Client: An arginine flanked by two more marks a loop at the site on my target, an SDR family oxidoreductase.

The target sequence: MTKVAIVTGGSSGIGLATARKLSPDYQVVVVDLRPAEGFDTLVADVRDRARAIEIVKSLPRLDALVTCAGTSQDLWEDVLGVDLTGTYNYVCAASPVFESQKSGKIVTIASTVAIRARRRLASHAAAKAGVIGLTRAAARDLGRYGVNVNAVAPGLVEGPLAASVPAEVRQRLIDETALGRLATPEDVAAVVAFLCGDGARYVTGEVIRVDGGQLA

The starting minibinder: GRYSFFDADSDEGWAARYAFLKDYFEDRGLDFSPYESDDPKAAVKAIFADFDDDDFYDLFFYFASKAAQQ

Co-folded model of the target and the binder:
């Protein structure tokens, strides 16, 4: 029986890279506002809790949940709604399935901003710190059922928008890293896939930085 | 577009960076008055000389949000 994974935010960035990384071993179901090329997509807004329940119930099994949906908007309500509430909705919808199965993996996406705050990023810091808190709480709730729940905390990740930033700005951010470059979506996806695998079976309630040493 | 020459060493490129930074300061409620100038290149250089790591991080994030809205 083929394992099943949900990837929210799976149409771009970290989510798309994660969907690709998992696809050899999972039937990946993407949840996003737009279809993901090459994947079955259920078009949905993660803020819609009833839709999250419906989507999870529609699957014959669920082996992994990865919550990559997030927003670049800078309004408090949008950031908390998508990044935090959207994560909560899928964790809550999936939890009864994982409890019944006595198995499952949950990986959430936090941020280095949740660990070391930056000026003027209060909404993102709050939402992503809330994701860390949610991750730890879900790990405590679900551990008795053999379910692992972890977060990754990426630094800045390459994408089309990063290439359009002025060169000096980009270089100053690269200089904060020990590895001398920004992360790729594939760098983050590799750690997510590890956390979904058997090698991470004793890792739960953890937040793993994927930041090239930015916070070291 | 207004930001088409961000890396160009030209009058238009420096004017575009200056205008973008002025919008950033206004949107963040930051005081732009020390940098008001008829010389965009000098103003941009002065701003970046005053920025610390948090300022550059926030500017990157701000740029990403504005690009997504276009």
């Amino acid at each position: 029986m083929t394992k099943v994974a949900i990837v929210t935010g799976g149409s771009s960035g970290i989510g798309l890279a994660t969907a690709r990384k998992l696809s050899p071993d999972y039937q990946v179901v993407v949840v996003d506002l737009r279809p993901a090329e090459g994947f079955d997509t259920l078009v949905a807004d993660v803020r819609d809790r009833a839709r999250a329940i419906e989507i999870v119930k529609s699957l014959p099994r669920l082996d992994a949940l990865v919550t990559c949906a997030g927003t670049s908007q800078d309004l408090w309500e949008d950031v908390l709604g998508v990044d935090l509430t959207g994560t909560y909705n899928y964790v809550c919808a999936a939890s009864p399935v994982f409890e019944s199965q006595k198995s499952g993996k949950i990986v959430t996406i936090a941020s280095t901003v949740a660990i070391r705050a930056r000026r003027r990023l209060a909404s993102h810091a709050a939402a992503k710190a809330g994701v860390i808190g949610l991750t730890r709480a879900a790990a405590r709730d679900l551990g008795r059922y053999g379910v692992n729940v972890n977060a990754v905390a990426p630094g800045l990740v390459e994408g089309p928008l990063a290439a359009s930033v002025p060169a000096e700005v980009r270089q100053r951010l690269i200089d904060e890293t020990a590895l001398g470059r920004l992360a790729t979506p594939e760098d983050v996806a590799a750690v997510v896939a590890f956390l979904c695998g058997d090698g991470a079976r004793y890792v739960t309630g953890e937040v793993i930085r994927v930041d090239g040493g930015q916070l070291a | 577009g207004r930001y088409s020459f961000f890396d160009a060493d030209s009058d238009e490129g420096w004017a575009a960076r200056y205008a973008f930074l002025k919008d950033y300061f206004e949107d963040r409620g930051l005081d732009f008055s020390p940098y008001e100038s008829d010389d965009p290149k000098a103003a941009v250089k002065a701003i970046f000389a005053d920025f610390d790591d948090d300022d550059f991080y926030d500017l990157f994030f701000y740029f990403a949000s504005k690009a997504a809205q276009q």

Consultant: That is R119, between R118 and R120, near a hydrophobic patch that includes L156, V165, V169 and L173. Residues numbered up to 70 here are the binder's, and higher ones the target's. All structures and outcomes are computed and would need experimental confirmation. Each design is compared with the reference, the best so far.

Client: What does R28D/Y57D do?

Consultant: It is predicted to impair binding, leaving no reliable placement. R28 loses its chance to pair with target D74. On helix 3, Y57 lies against V113, R118, L121, L156 and L173, largely greasy surroundings that probably suit aspartate poorly. Either mutation could be responsible.

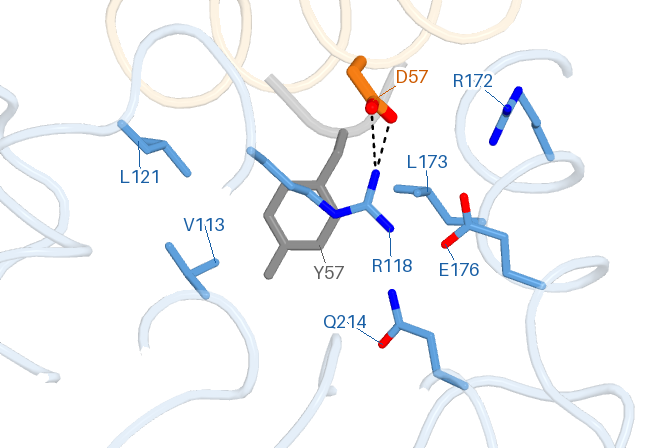
Y57D near target R118, L121 and L173, with the old side chain gray, the new one orange and target residues blue. Throughout, dashed lines are the polar contacts of just the one model drawn; the text follows the consensus of the predictions, so the two can differ.

Client: And Y24L/F60A?

Consultant: Predicted binding is impaired, and the pose becomes uncertain. Y24 only grazes R120, whereas F60 covers L156, A162, V165 and L173. Losing that ring is the likelier cause, though it is not isolated.

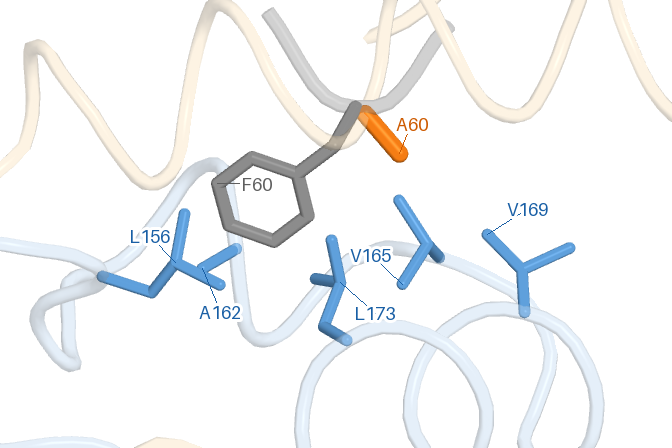
F60A beside target L156, A162, V165 and L173.

Client: What about F56Q?

Consultant: This mutation alone is predicted to impair binding. F56, on helix 3, rests on target V169 and R172. Polar glutamine gives no dependable pose, suggesting that this spot needs a hydrophobic ring.

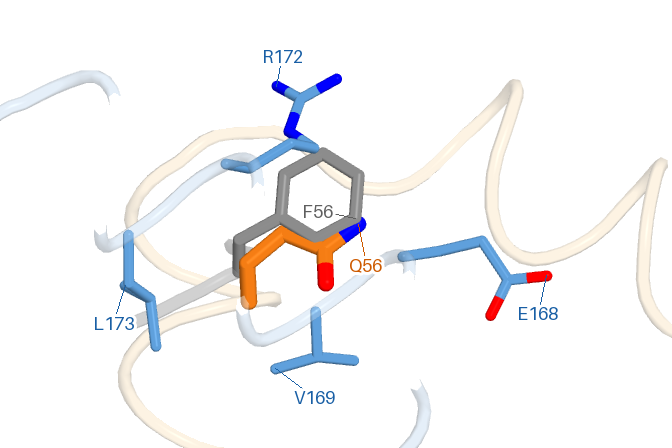
F56Q with target V169 and R172.

Client: How does F48Y fare?

Consultant: It is predicted to improve binding and becomes the reference. Both rings sit on target E168 and V169 from helix 2. A hydroxyl may suit this partly charged edge, and binder R17 gains a salt bridge to E168, but the cause is unclear.

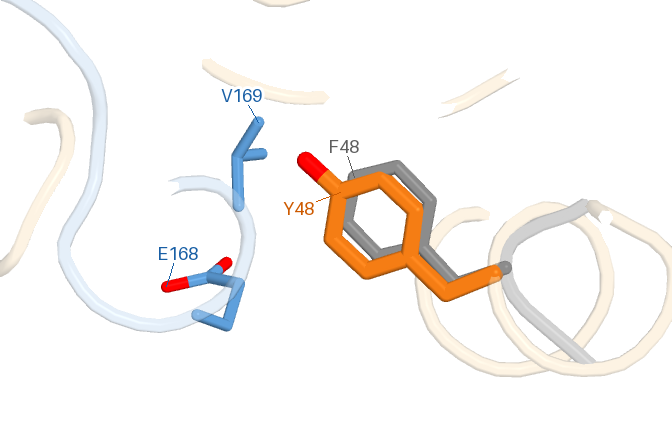
F48Y against target E168 and V169.

Client: What happens with R28Y/F51G/S65F?

Consultant: Together they are predicted to impair binding sharply, with no trustworthy pose. R28's charge pairing with D74 is removed, while F51 and S65 only brush R172 and S72. Glycine might loosen the loop before helix 3, or the new phenylalanine might crowd the target.

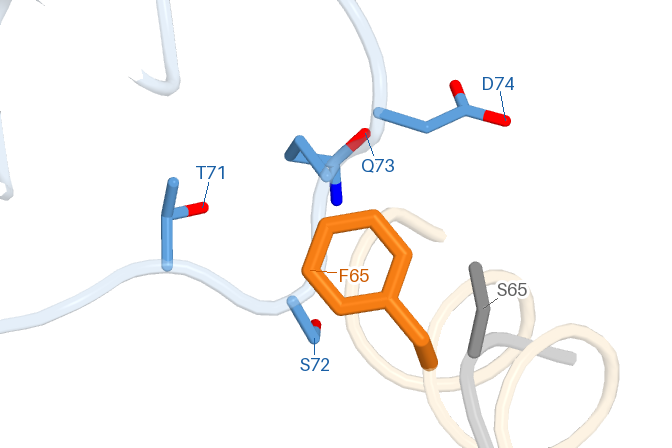
S65F, overlaid on the earlier design's pose, near target S72 and D74.

Client: And R17M?

Consultant: Predicted binding is about unchanged, so R17 stays. This helix 1 position trades its E168 salt bridge for contact with P166, suggesting that the bridge is replaceable.

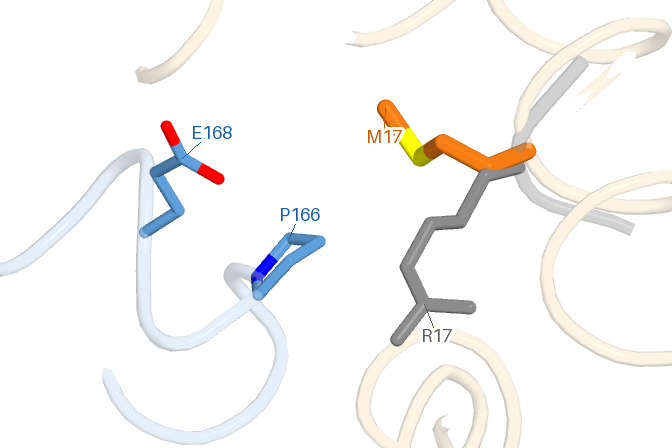
R17M near target P166 and E168.

Client: What of F5I/F60Y/F63Y?

Consultant: The combination is predicted to improve binding and is carried forward. Y60 keeps L156, V165 and L173, exchanging A162 for R170. Y63 stays on V165 and P166, and position 5 has no lasting contact either way. Tyrosines may suit the patch's polar rim, but the credit cannot be divided.

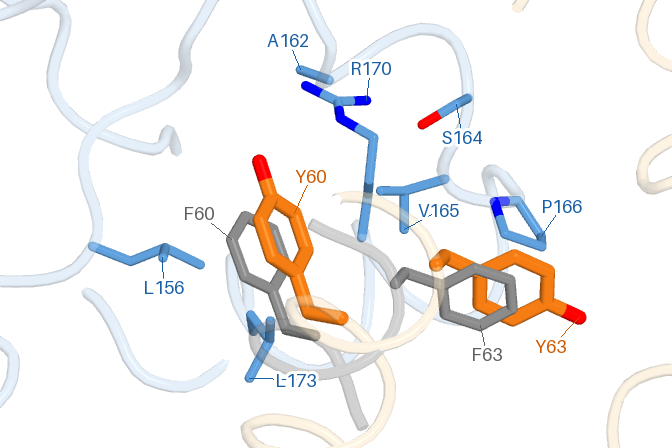
F60Y and F63Y around target L156, V165, P166 and R170.

Client: How about D7N/Y60F?

Consultant: That pair is predicted to impair binding. N7 keeps the hydrogen bond to A167's backbone, adds one to V165's and touches P166. F60 leaves R170 for A162 and L182. Those extra contacts do not explain the decline; the lost hydroxyl or lost charge might.

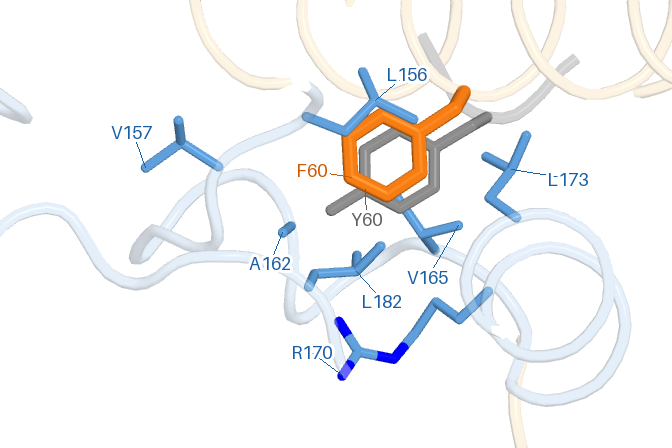
Y60F among target L156, A162, R170 and L182.

Client: And F61V/A64T?

Consultant: The prediction is improved binding, making this the reference. V61 gives up the old ring's contact with L156, while T64 settles against L161, which alanine hardly reached. Binder Y60 now hydrogen-bonds to E158, and Y63 makes a backbone hydrogen bond with S164. Perhaps the pair lets helix 3 seat better.

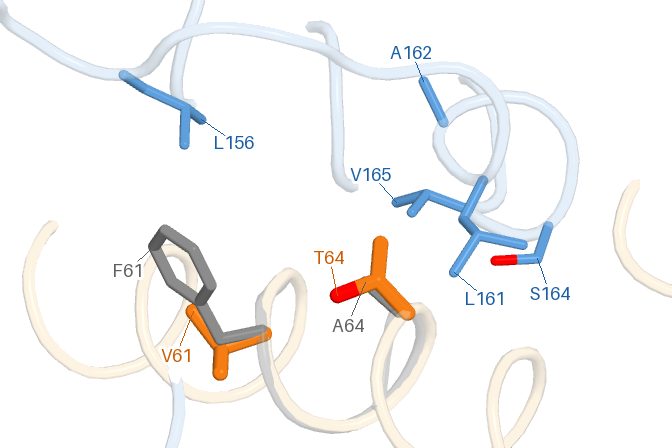
A64T and F61V near target L156, L161 and S164.

Client: What does L30I/D52A/D58E do?

Consultant: It is predicted to impair binding severely. I30 leans on R120, but A52 cannot pair with R119, and the longer E58 touches R120 and L121 without the old salt bridge. Binder D54 also loses its R119 bridge. The arginine loop seems to need precisely placed acids.

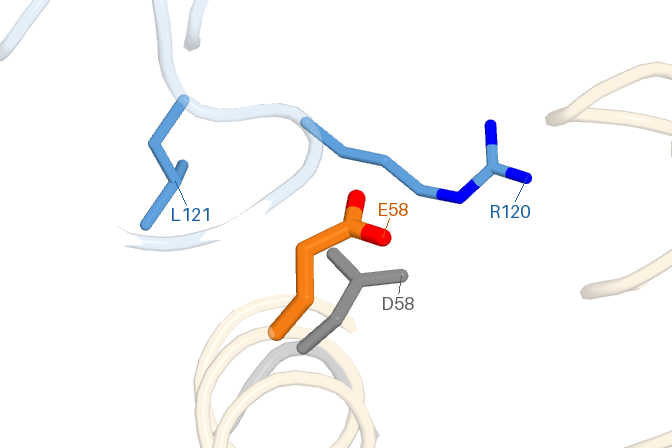
D58E beside target R120 and L121.

Client: And F56A?

Consultant: Predicted binding is greatly impaired. Alanine touches R172 and L173 but abandons V169, and binder Y60 loses its bond to E158. The ring probably both covers V169 and positions the helix.

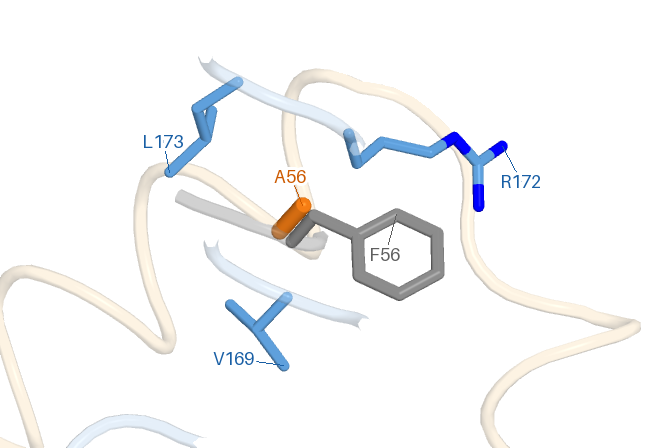
F56A with target V169, R172 and L173.

Client: What about R28S/Y48A/D58Y?

Consultant: These are predicted to impair binding heavily, and no pose is dependable. R28 by now just skims R120. The more plausible losses are Y48's ring on E168 and V169 and D58's salt bridge to R120.

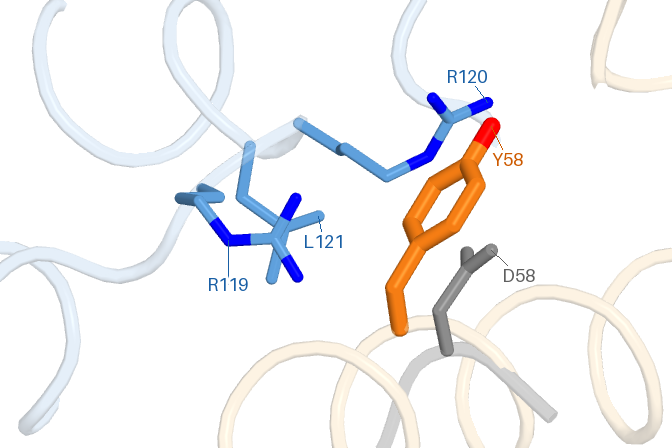
D58Y near target R119, R120 and L121.

Client: How does F6L/D52V/Y63F fare?

Consultant: A large impairment of binding is predicted. L6 scarcely reaches P166, where F6 rested. F63 keeps V165 and P166 but loses the backbone bond with S164. V52 gives up the R119 salt bridge, and D54's goes too, as in the design containing D52A. That implicates D52 without isolating it.

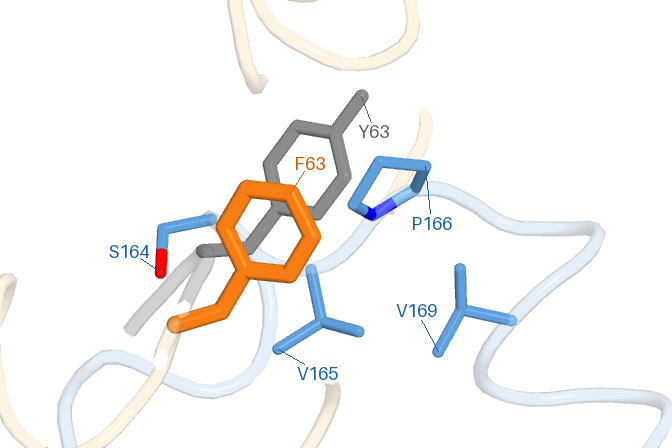
Y63F alongside target S164, V165 and P166.

Client: And D53H?

Consultant: It is predicted to leave binding much the same, so D53 remains. At the start of helix 3, histidine removes a like-charge pairing with E176 and hydrogen-bonds to R172's backbone. Both residues bond to R118 through their own backbone, which may explain the tolerance.

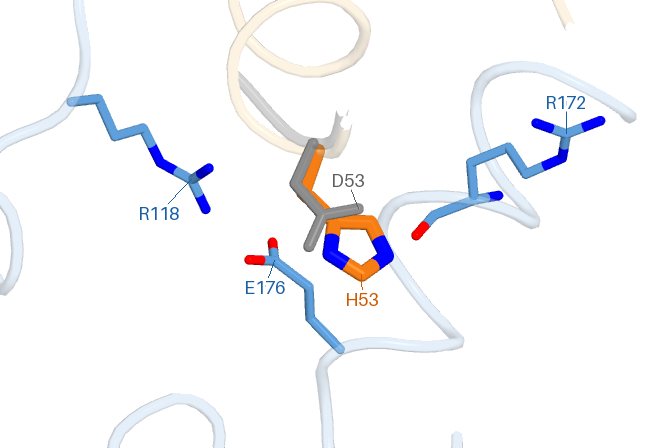
D53H among target R118, R172 and E176.

Client: What happens with Y48F/F56V/Y60A?

Consultant: The set is predicted to impair binding markedly. F48 retains its contacts, and V56 still reaches V169 and R172, adding L173. A60, however, loses L156, V165, R170 and the E158 hydrogen bond. That looks costliest, though all three may contribute.

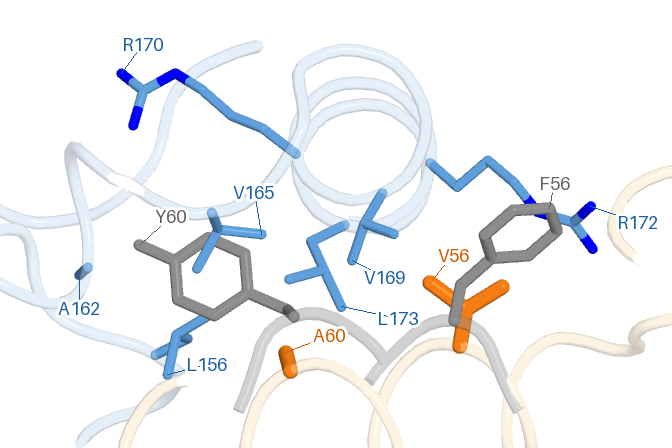
Y60A and F56V by target L156, V165, V169 and L173.

Client: And T64V?

Consultant: Little change in binding is predicted, and T64 is kept. The similarly shaped valine also meets L161, so shape probably matters more than the hydroxyl.

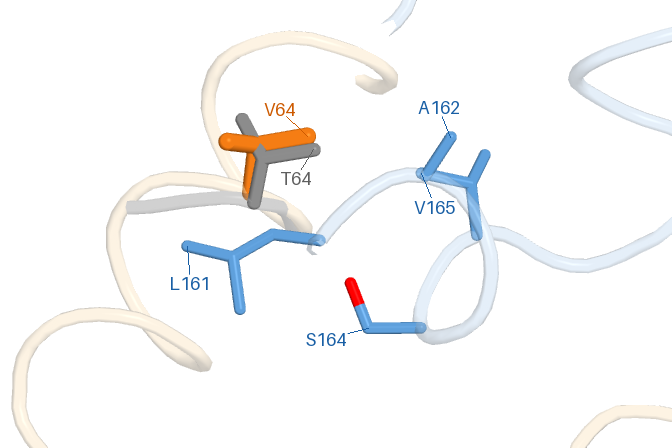
T64V next to target L161.

Client: What about F6L/F56Q?

Consultant: Predicted binding is strongly impaired, with no reliable placement. The rings on P166 and on V169 and R172 both go. This agrees with F56Q alone, leaving F6L's share uncertain.

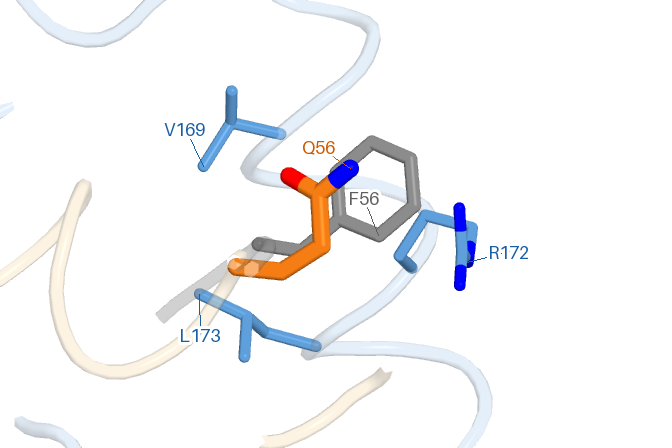
F56Q facing target V169, R172 and L173.

Client: Which design is best overall?

Consultant: The one carrying F5I/F48Y/F60Y/F61V/F63Y/A64T, which has a confidently modelled interface and is predicted to bind far better than the start.

Its sequence: GRYSIFDADSDEGWAARYAFLKDYFEDRGLDFSPYESDDPKAAVKAIYADFDDDDFYDLYVYYTSKAAQQ

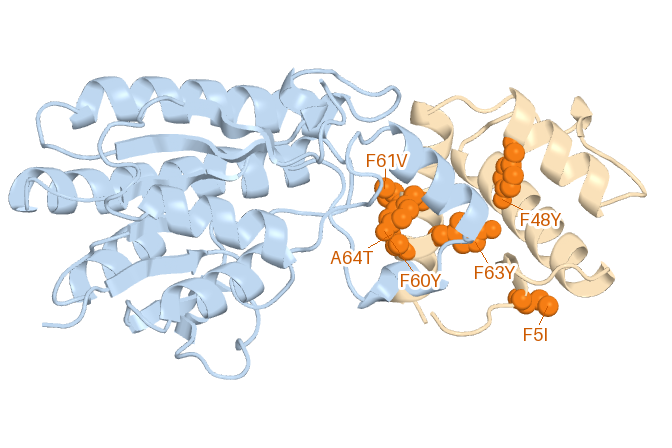
The final complex, with the target pale blue, the binder pale orange and side chains that differ from the start as orange spheres.

Client: So what does this target want?

Consultant: The predictions favor aromatic rings over its hydrophobic patch and acids along its arginine loop. Single mutations support F56 on V169 and R172, and tyrosine over phenylalanine at 48, beside E168.

Combined mutations point to Y57 on L121, L156 and L173, Y60 reaching E158, Y63 on V165 and P166, and perhaps F6 on P166. A small branched residue at 64 suits L161, while 61 needs no ring. Aspartates at 52, 54, 55 and 58 pair with R118, R119 and R120. Positions 17 and 53 each tolerate the substitution tried.

Avoid small or polar replacements for the central rings, and avoid removing or lengthening the acids that face the arginines.